The target is a bacterial VapC family toxin, the toxic partner in a type II toxin-antitoxin system. Its binding site here was a largely helical surface of aromatic and aliphatic side chains, bordered by charged ones. The structures and binding outcomes described below all came from computational prediction, not from measurement.

Target sequence: MDLLLDTSAVLLFLEDSKRLPASIKTTIQSADHQCFVSIASAWEIAIKAAIGKLSIGYRVEPGLRLALMSNGIEVLPVTWEDIGRVEMLPRHHGDPFDRLLIVQAMRLGLHAVTPDEAWDDYGVSRLWA

Starting binder, a 63-residue minibinder: MSEEEEAEAKEELQEEILEFAENLSEEGQIFAVLAVWLVAEADSVEEAREILEVTKELVERLS

Computed backbone of the complex, before any changes:
Amino acid sequence: MDLLLDTSAVLLFLEDSKRLPASIKTTIQSADHQCFVSIASAWEIAIKAAIGKLSIGYRVEPGLRLALMSNGIEVLPVTWEDIGRVEMLPRHHGDPFDRLLIVQAMRLGLHAVTPDEAWDDYGVSRLWA
Amino acid sequence: MSEEEEAEAKEELQEEILEFAENLSEEGQIFAVLAVWLVAEADSVEEAREILEVTKELVERLS
Repeated sequence: MDLLLDTSAVLLFLEDSKRLPASIKTTIQSADHQCFVSIASAWEIAIKAAIGKLSIGYRVEPGLRLALMSNGIEVLPVTWEDIGRVEMLPRHHGDPFDRLLIVQAMRLGLHAVTPDEAWDDYGVSRLWA
Repeated sequence: MSEEEEAEAKEELQEEILEFAENLSEEGQIFAVLAVWLVAEADSVEEAREILEVTKELVERLS
């Protein structure tokens, strides 16, 4: 199964946080799964870190990129098609970044790695312990 | 009134981001849309302005 990590999940994974369930950590590390992170998450992290709303111990370039590569996590580009699909997505939840990631998971048939139960309302298969 | 003024100020900042993005590559324009969304979620007009400034700086470094 192929996985899409939301912004919080990738941060928890890279910082080896105890808030990430151990079963999820093992799943992300498994060679049997292709893991993805949206470039939108990288931009969100970069902006929030620069304005002081997020504290990370590394720079997004090259630190985040190298960390994702070393863990076999592929970065998904965002397309205008994805943005257009966000506009048409039912309004069960309002966070536009989550809505974009939901669109990408739906389009690519990915399982979501996220603690956010709101994804369930869109019929995306979700992994969280 | 203060909430309405805040919403209007954020909308002006969002328009400024999109204007800035008109001459960018397709990737840069997509990034600008993401920044517009972050402005909408900002806790204050000051934070929204910082998002605009950081967005311009990040895009300029990538150009």

In the starting model, the binder's second helix lay across target W43, W80, I83 and F97, while its third helix ran past target W43, I47 and I51. Each variant was compared with the parent sequence, meaning the best design up to that point. All mutations are in the binder.

The first variant combined F31→I, L34→M, W37→Y and E47→D, which together seemed to hurt predicted binding badly. In the parent, binder F31 and L34 met target W43, binder W37 covered target V86, P96 and L100, and binder E47 formed a salt bridge with target K53. The variant could not be placed reliably on the target, and the loss could not be assigned to any one mutation.

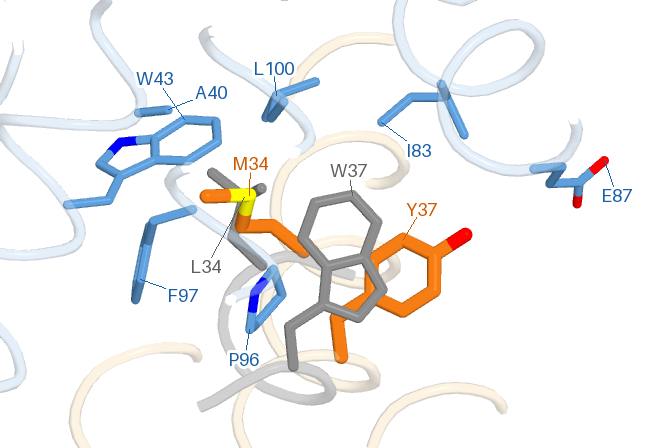
L34→M and W37→Y near target W43, P96, F97 and L100, with old side chains in gray, new ones in orange and target residues in blue. Only one of the repeated predictions is pictured each time, with dashes for its possible hydrogen bonds; a bond that most other predictions lack is treated as absent in the text.

The E50→Q variant was predicted to bind about as strongly as the parent sequence, and was not kept. Glutamate and glutamine at this third-helix position both rested against target I51. They are nearly the same shape, so the contact probably had little need of the charge.

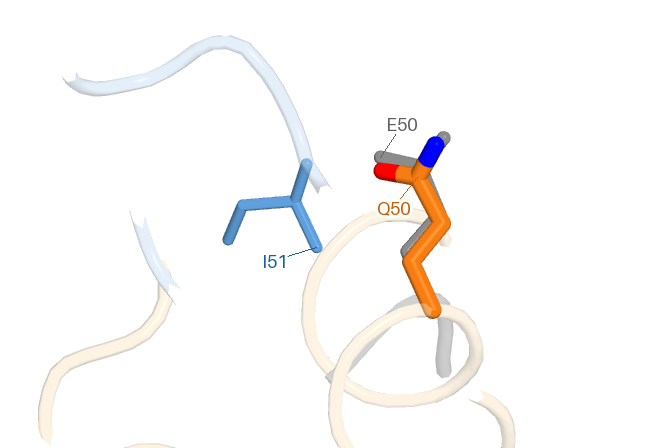
E50→Q beside target I51.

R61→K left the binder's modelled hold on the target essentially as it was. The arginine, near the end of the third helix, sat close to the like-charged target R59, whereas the lysine made no persistent contact. Any relief of repulsion was apparently too small to matter, and the arginine stayed.

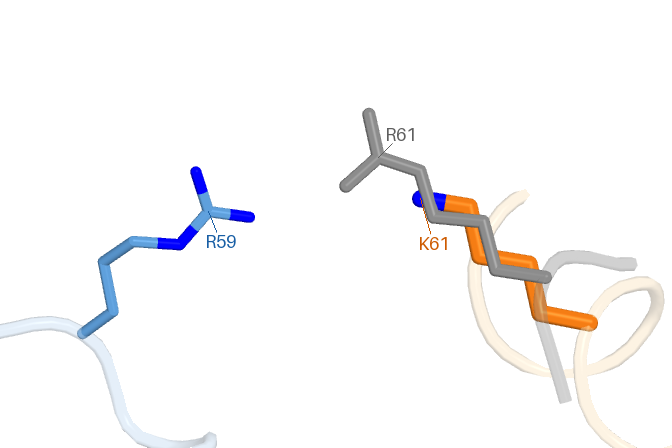
R61→K near target R59.

With E26→F, predicted affinity declined from that of the parent sequence. The glutamate, at the start of the second helix, lay against target W80, and the phenylalanine reached T79 and I83 as well. Further along, binder L34 lost target A40 and picked up P96 and L100, while binder W37 gained target D95. The helix may have settled differently, but the added contacts did not explain the decline.

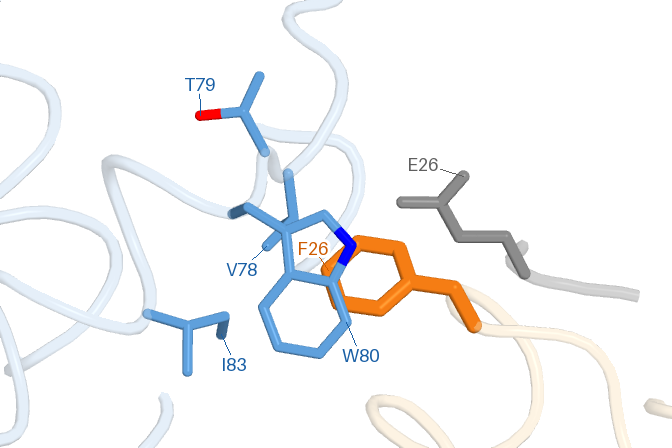
E26→F among target V78, T79, W80 and I83.

Predicted binding also went down for the variant carrying F20→W, E22→K, I51→V and V59→I. The first two positions, in the first helix, stayed clear of the target. In the third helix, binder I51 had touched target I47 and I51, and the shorter valine kept only I47. The new I59 reached target W43 and binder L58 gained target I47. The lost packing may have outweighed these gains, though no mutation was tested alone.

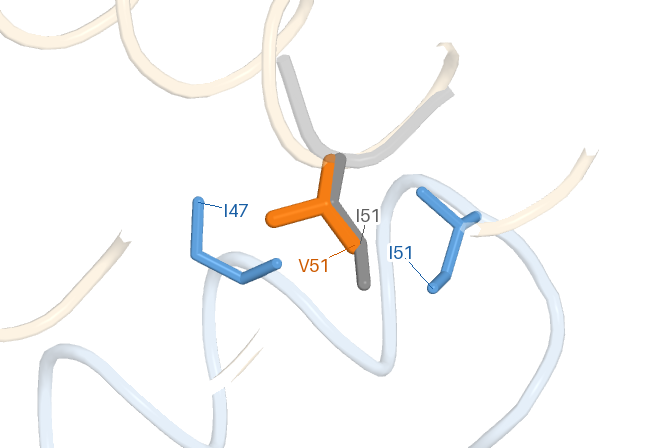
Binder I51→V beside target I47 and I51.

Together, E26→Q, I30→F, L38→K and E50→D appeared very damaging to predicted binding. Binder I30 had fitted against target V78, T79, W80 and I83, and binder L38 against target I47 and F97. A bulky ring at the first site and a charge at the second were plausible liabilities, but no dependable bound structure emerged to show it.

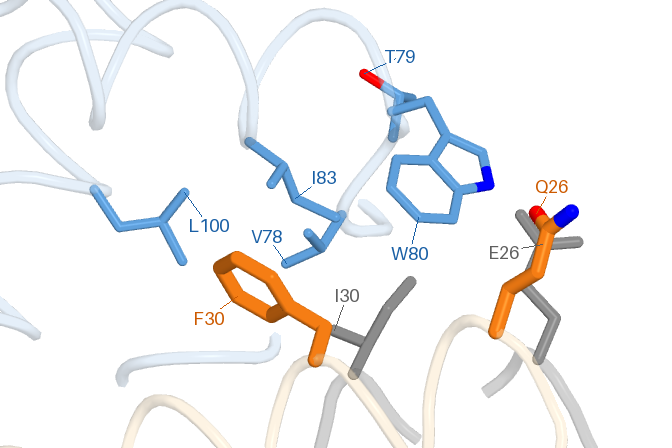
I30→F and E26→Q near target V78, T79, W80 and I83.

The A35→S variant was computed to bind far more strongly than the parent sequence. The alanine, midway along the second helix, had only grazed target I47. The serine formed a hydrogen bond to target W43, and binder T55 also came to rest against that tryptophan. A tryptophan ring carries an NH group, and a small hydroxyl can plausibly satisfy it without crowding the surrounding hydrophobic side chains. This variant became the parent sequence.

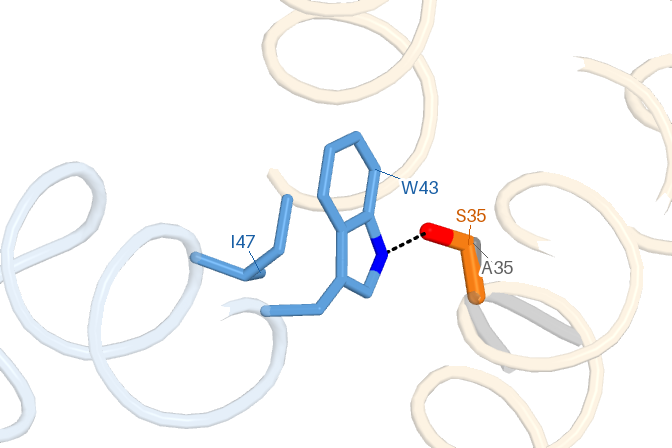
A35→S beside target W43 and I47.

On the new parent, E50→Q left the predicted grip about the same. The glutamine again kept the contact with target I51, and although binder E41 no longer touched target P96, that made no evident difference. The mutation was not carried forward.

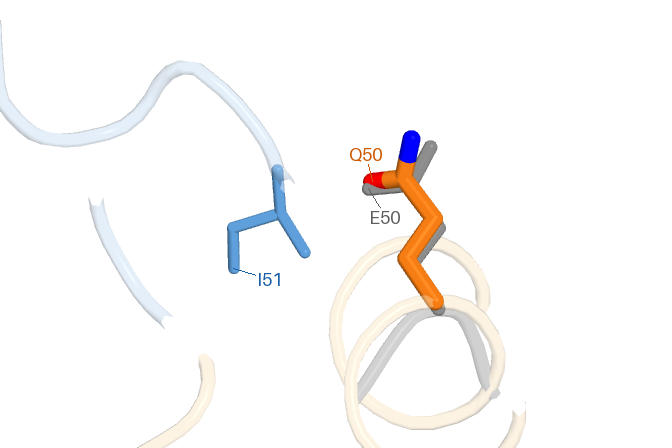
E50→Q next to target I51.

R61→W brought a steep decline in predicted affinity. The tryptophan gave up the arginine's proximity to target R59 and lay against target E61. Elsewhere, binder V33 lost target W80 and binder W37 lost target F97 and L100, while binder L34 gained target L100 and binder L58 gained target A46. Since lysine had been tolerated here, the likelier problem was a large ring at the edge disturbing the fit of the second helix.

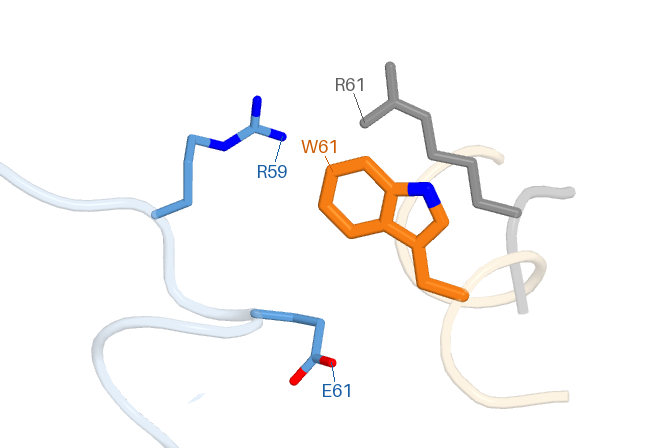
R61→W near target R59 and E61.

For L38→W, D43→L, E47→Q and I51→N combined, expected binding was sharply down, and the model found no convincing arrangement of the complex. Binder D43, in the loop between the second and third helices, and binder E47 had both formed salt bridges with target K53. This set removed both charges, enlarged a side chain facing target F97 and put a polar amide against target I47. Any of these could have contributed.

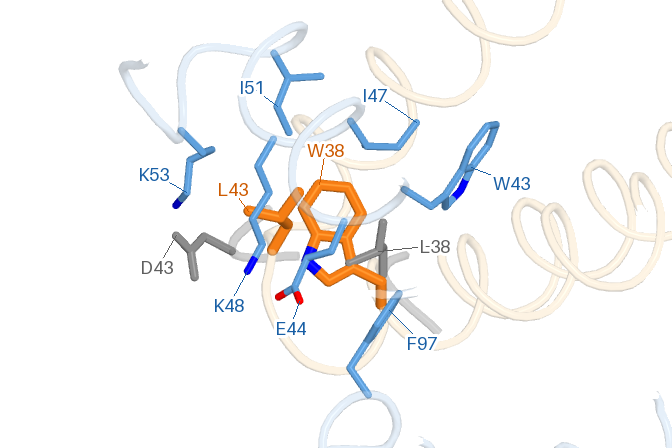
L38→W and D43→L near target I47, K53 and F97, with the variant laid onto the earlier design's pose.

A7→R, L24→K, E41→K and L62→I together seemed to help predicted binding. Binder positions 7, 24 and 62 had no stable contact with the target before or after. At the end of the second helix, E41 had merely touched target P96, whereas K41 formed salt bridges with target E44 and D95, despite lying near target K48. Matching that acidic patch was the most plausible source of the gain, although the mutation was not isolated. All four were carried into the new parent sequence.

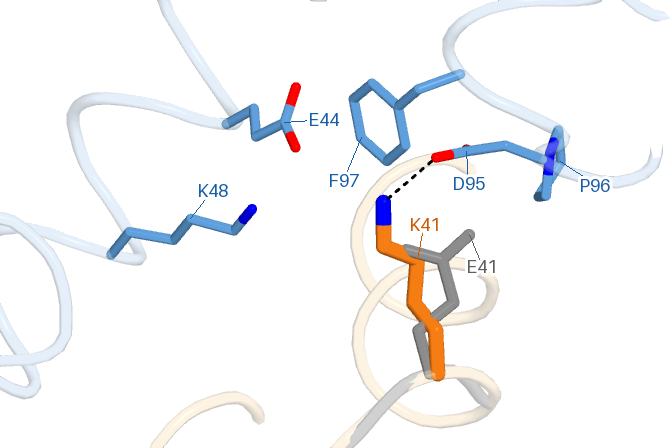
E41→K among target E44, K48, D95 and P96.

The V33→A variant was predicted to bind much less strongly than this parent. The valine, in the second helix, spanned target W80 and I83, and the alanine reached only W80. Removing two methyl groups probably left a gap in the hydrophobic packing over I83.

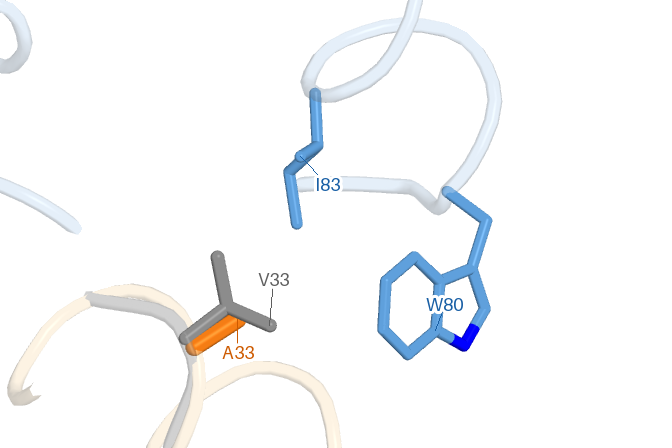
V33→A beside target W80 and I83.

F31→W, L34→I, S35→G and L38→V left the modelled hold far looser. Binder W31 added target A40 to the phenylalanine's I39 and W43, and binder I34 traded target A40 and F97 for I83 and L100. Glycine could not make the hydrogen bond to target W43, and binder V38 kept target F97 but lost E44 and I47. Binder W37 also lost target F97, and binder K41 its salt bridge to target E44. With so much of the second helix altered, the cost could not be apportioned.

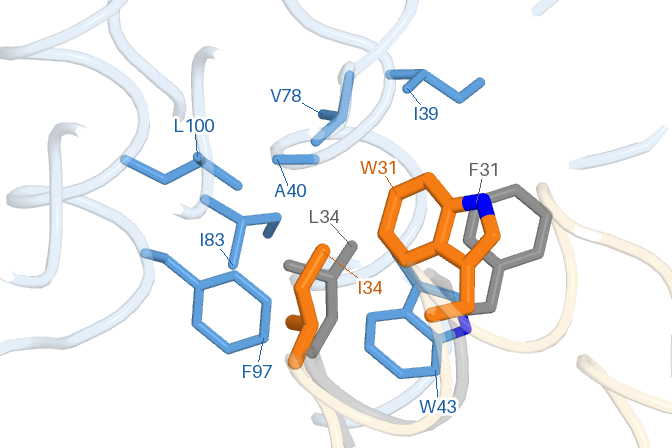
L34→I and F31→W near target I39, A40, W43 and F97.

Predicted affinity fell far below the parent's with L38→F alone. The ring kept the leucine's contacts with target E44, I47 and F97 and added W43 and K48. However, binder W37 lost target F97, binder K41 lost its salt bridge to target E44, and binder E47 no longer packed against target K53. Leucine appeared to fit this space closely, with the larger ring making its contacts at its neighbors' expense.

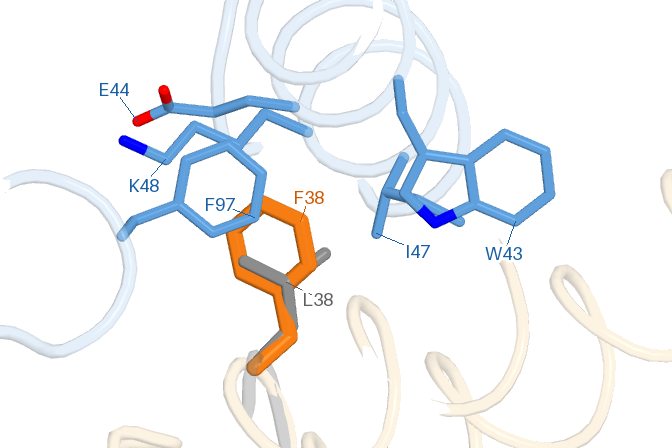
L38→F among target W43, E44, I47, K48 and F97.

E26→I sent predicted binding steeply down. The isoleucine only brushed target W80, against which the glutamate had packed. Phenylalanine had also fared poorly here, so this position seemed to suit a flexible, charged side chain better than a hydrophobic one. The small change in contacts did not account for the size of the drop.

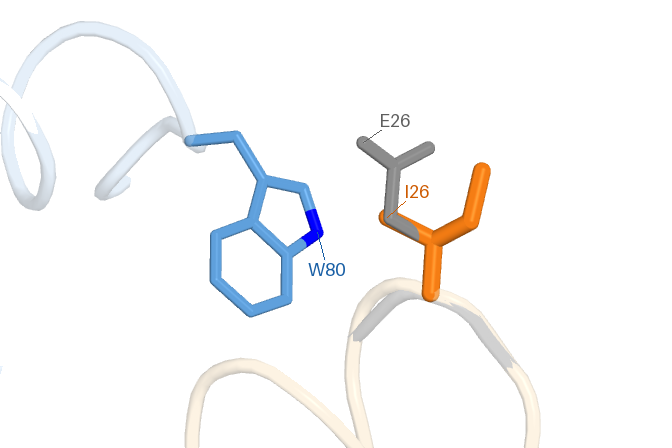
E26→I beside target W80.

The combination of E26→N, S35→P, L38→M and T55→S appeared to weaken predicted binding severely, and yielded no trustworthy complex. Binder S35 and T55 had both engaged target W43. Proline removes the hydroxyl and tends to kink a helix, which made it a natural suspect, but the mutations facing target W80 and F97 may also have mattered.

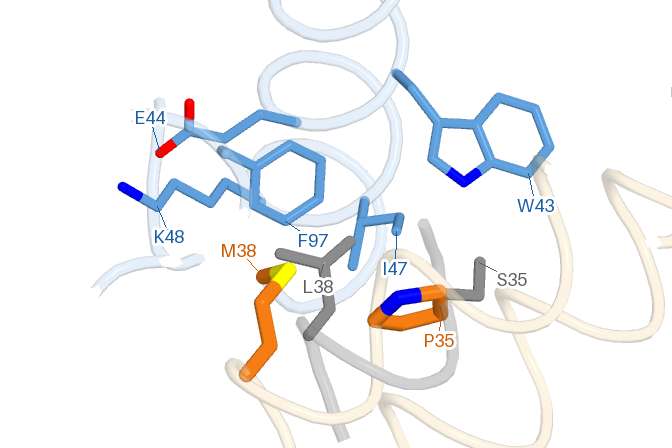
L38→M and S35→P near target W43, I47 and F97.

A variant with Q29→E, I30→V, L38→R and E47→Q was expected to bind much more weakly than the parent sequence. Binder Q29 had been at the fringe of target W80. The other mutations shortened the side chain facing target V78 to I83, put a charge beside target I47 and F97, and neutralized a partner of target K53. Their new contacts could not be read because the binder's placement was uncertain.

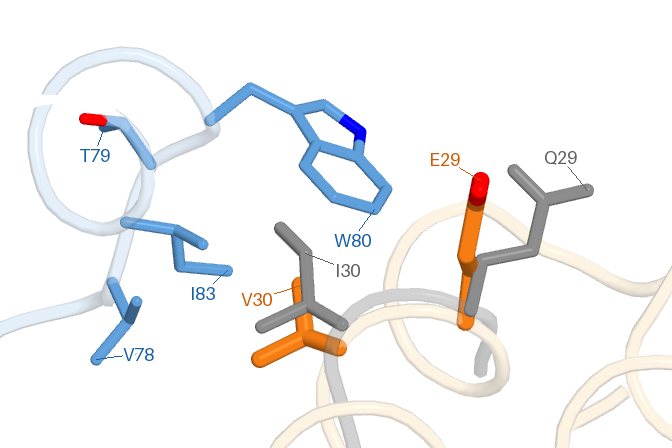
I30→V and Q29→E near target V78, T79, W80 and I83, with the variant laid onto the earlier design's pose.

I30→L, W37→Y, E47→Q and E50→D loosened the predicted hold greatly. Binder Y37 kept the tryptophan's contacts with target I83, P96, F97 and L100, and binder D50 still met target I51. Binder L30, however, retained only target W80, losing V78, T79 and I83, and binder Q47 touched target K53 without a salt bridge. These losses offered a likely explanation, though neither was tested separately.

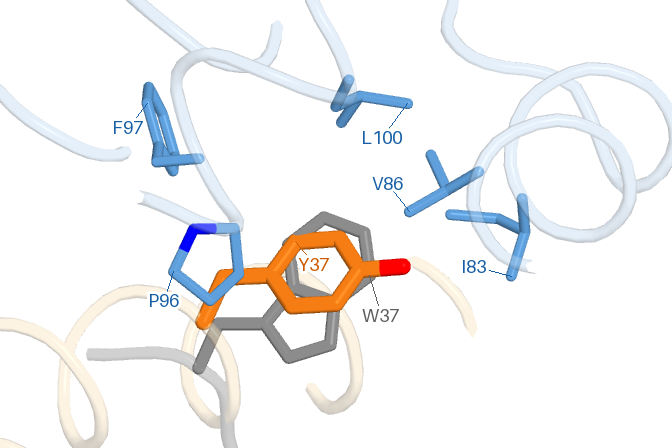
W37→Y against target I83, P96, F97 and L100.

E26→Q, F31→E, L34→R and E50→Q produced a large decline in computed affinity, with no well-defined binding mode. E50→Q had been neutral alone, which pointed toward the other mutations. Binder F31 and L34 had covered target I39, A40, W43 and F97, and burying charges against that nonpolar surface would probably be costly.

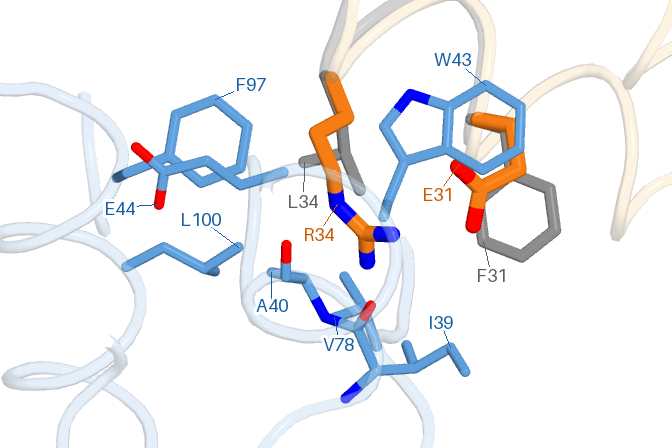
L34→R and F31→E near target I39, A40, W43 and F97, with the variant laid onto the earlier design's pose.

The best design overall carried A35→S together with A7→R, L24→K, E41→K and L62→I. It was predicted to bind far better than the starting binder, and its interface was modelled with confidence.

Final sequence: MSEEEEREAKEELQEEILEFAENKSEEGQIFAVLSVWLVAKADSVEEAREILEVTKELVERIS

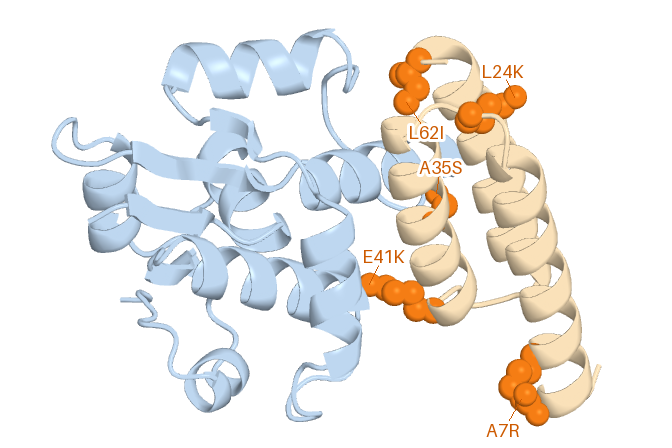
The whole final complex, with the target in pale blue, the binder in pale orange and side chains that differ from the start as orange spheres.

For this target, the predictions favored a closely fitted hydrophobic face on the binder's second helix. Binder I30 and V33 covered the patch around target W80 and I83, binder F31 and L34 met target W43, and binder W37 and L38 flanked target F97. The evidence for particular side chains was clearest for valine at 33 and leucine at 38, since the other positions were only changed in groups. The third helix added packing over target W43 and I47 through binder I51, V54, T55, L58 and V59.

The predictions also favored polar groups with specific partners. A serine at binder position 35, hydrogen-bonded to target W43, gave the largest gain. The best design also had a lysine at 41 facing target E44 and D95, and acidic residues at 43 and 47 facing target K53, although these were never assessed singly. Glutamate was preferred at binder position 26, while 50 tolerated glutamine and 61 tolerated lysine.

The changes to avoid, by these predictions, were shrinking binder position 33, putting an aromatic ring at 38 or 61, and making 26 hydrophobic. Charges in the hydrophobic face and proline within the second helix appeared only in combinations, all of which fared badly. A side chain that touched more of the target was no guarantee of better predicted binding, particularly when its neighbors lost contacts in return.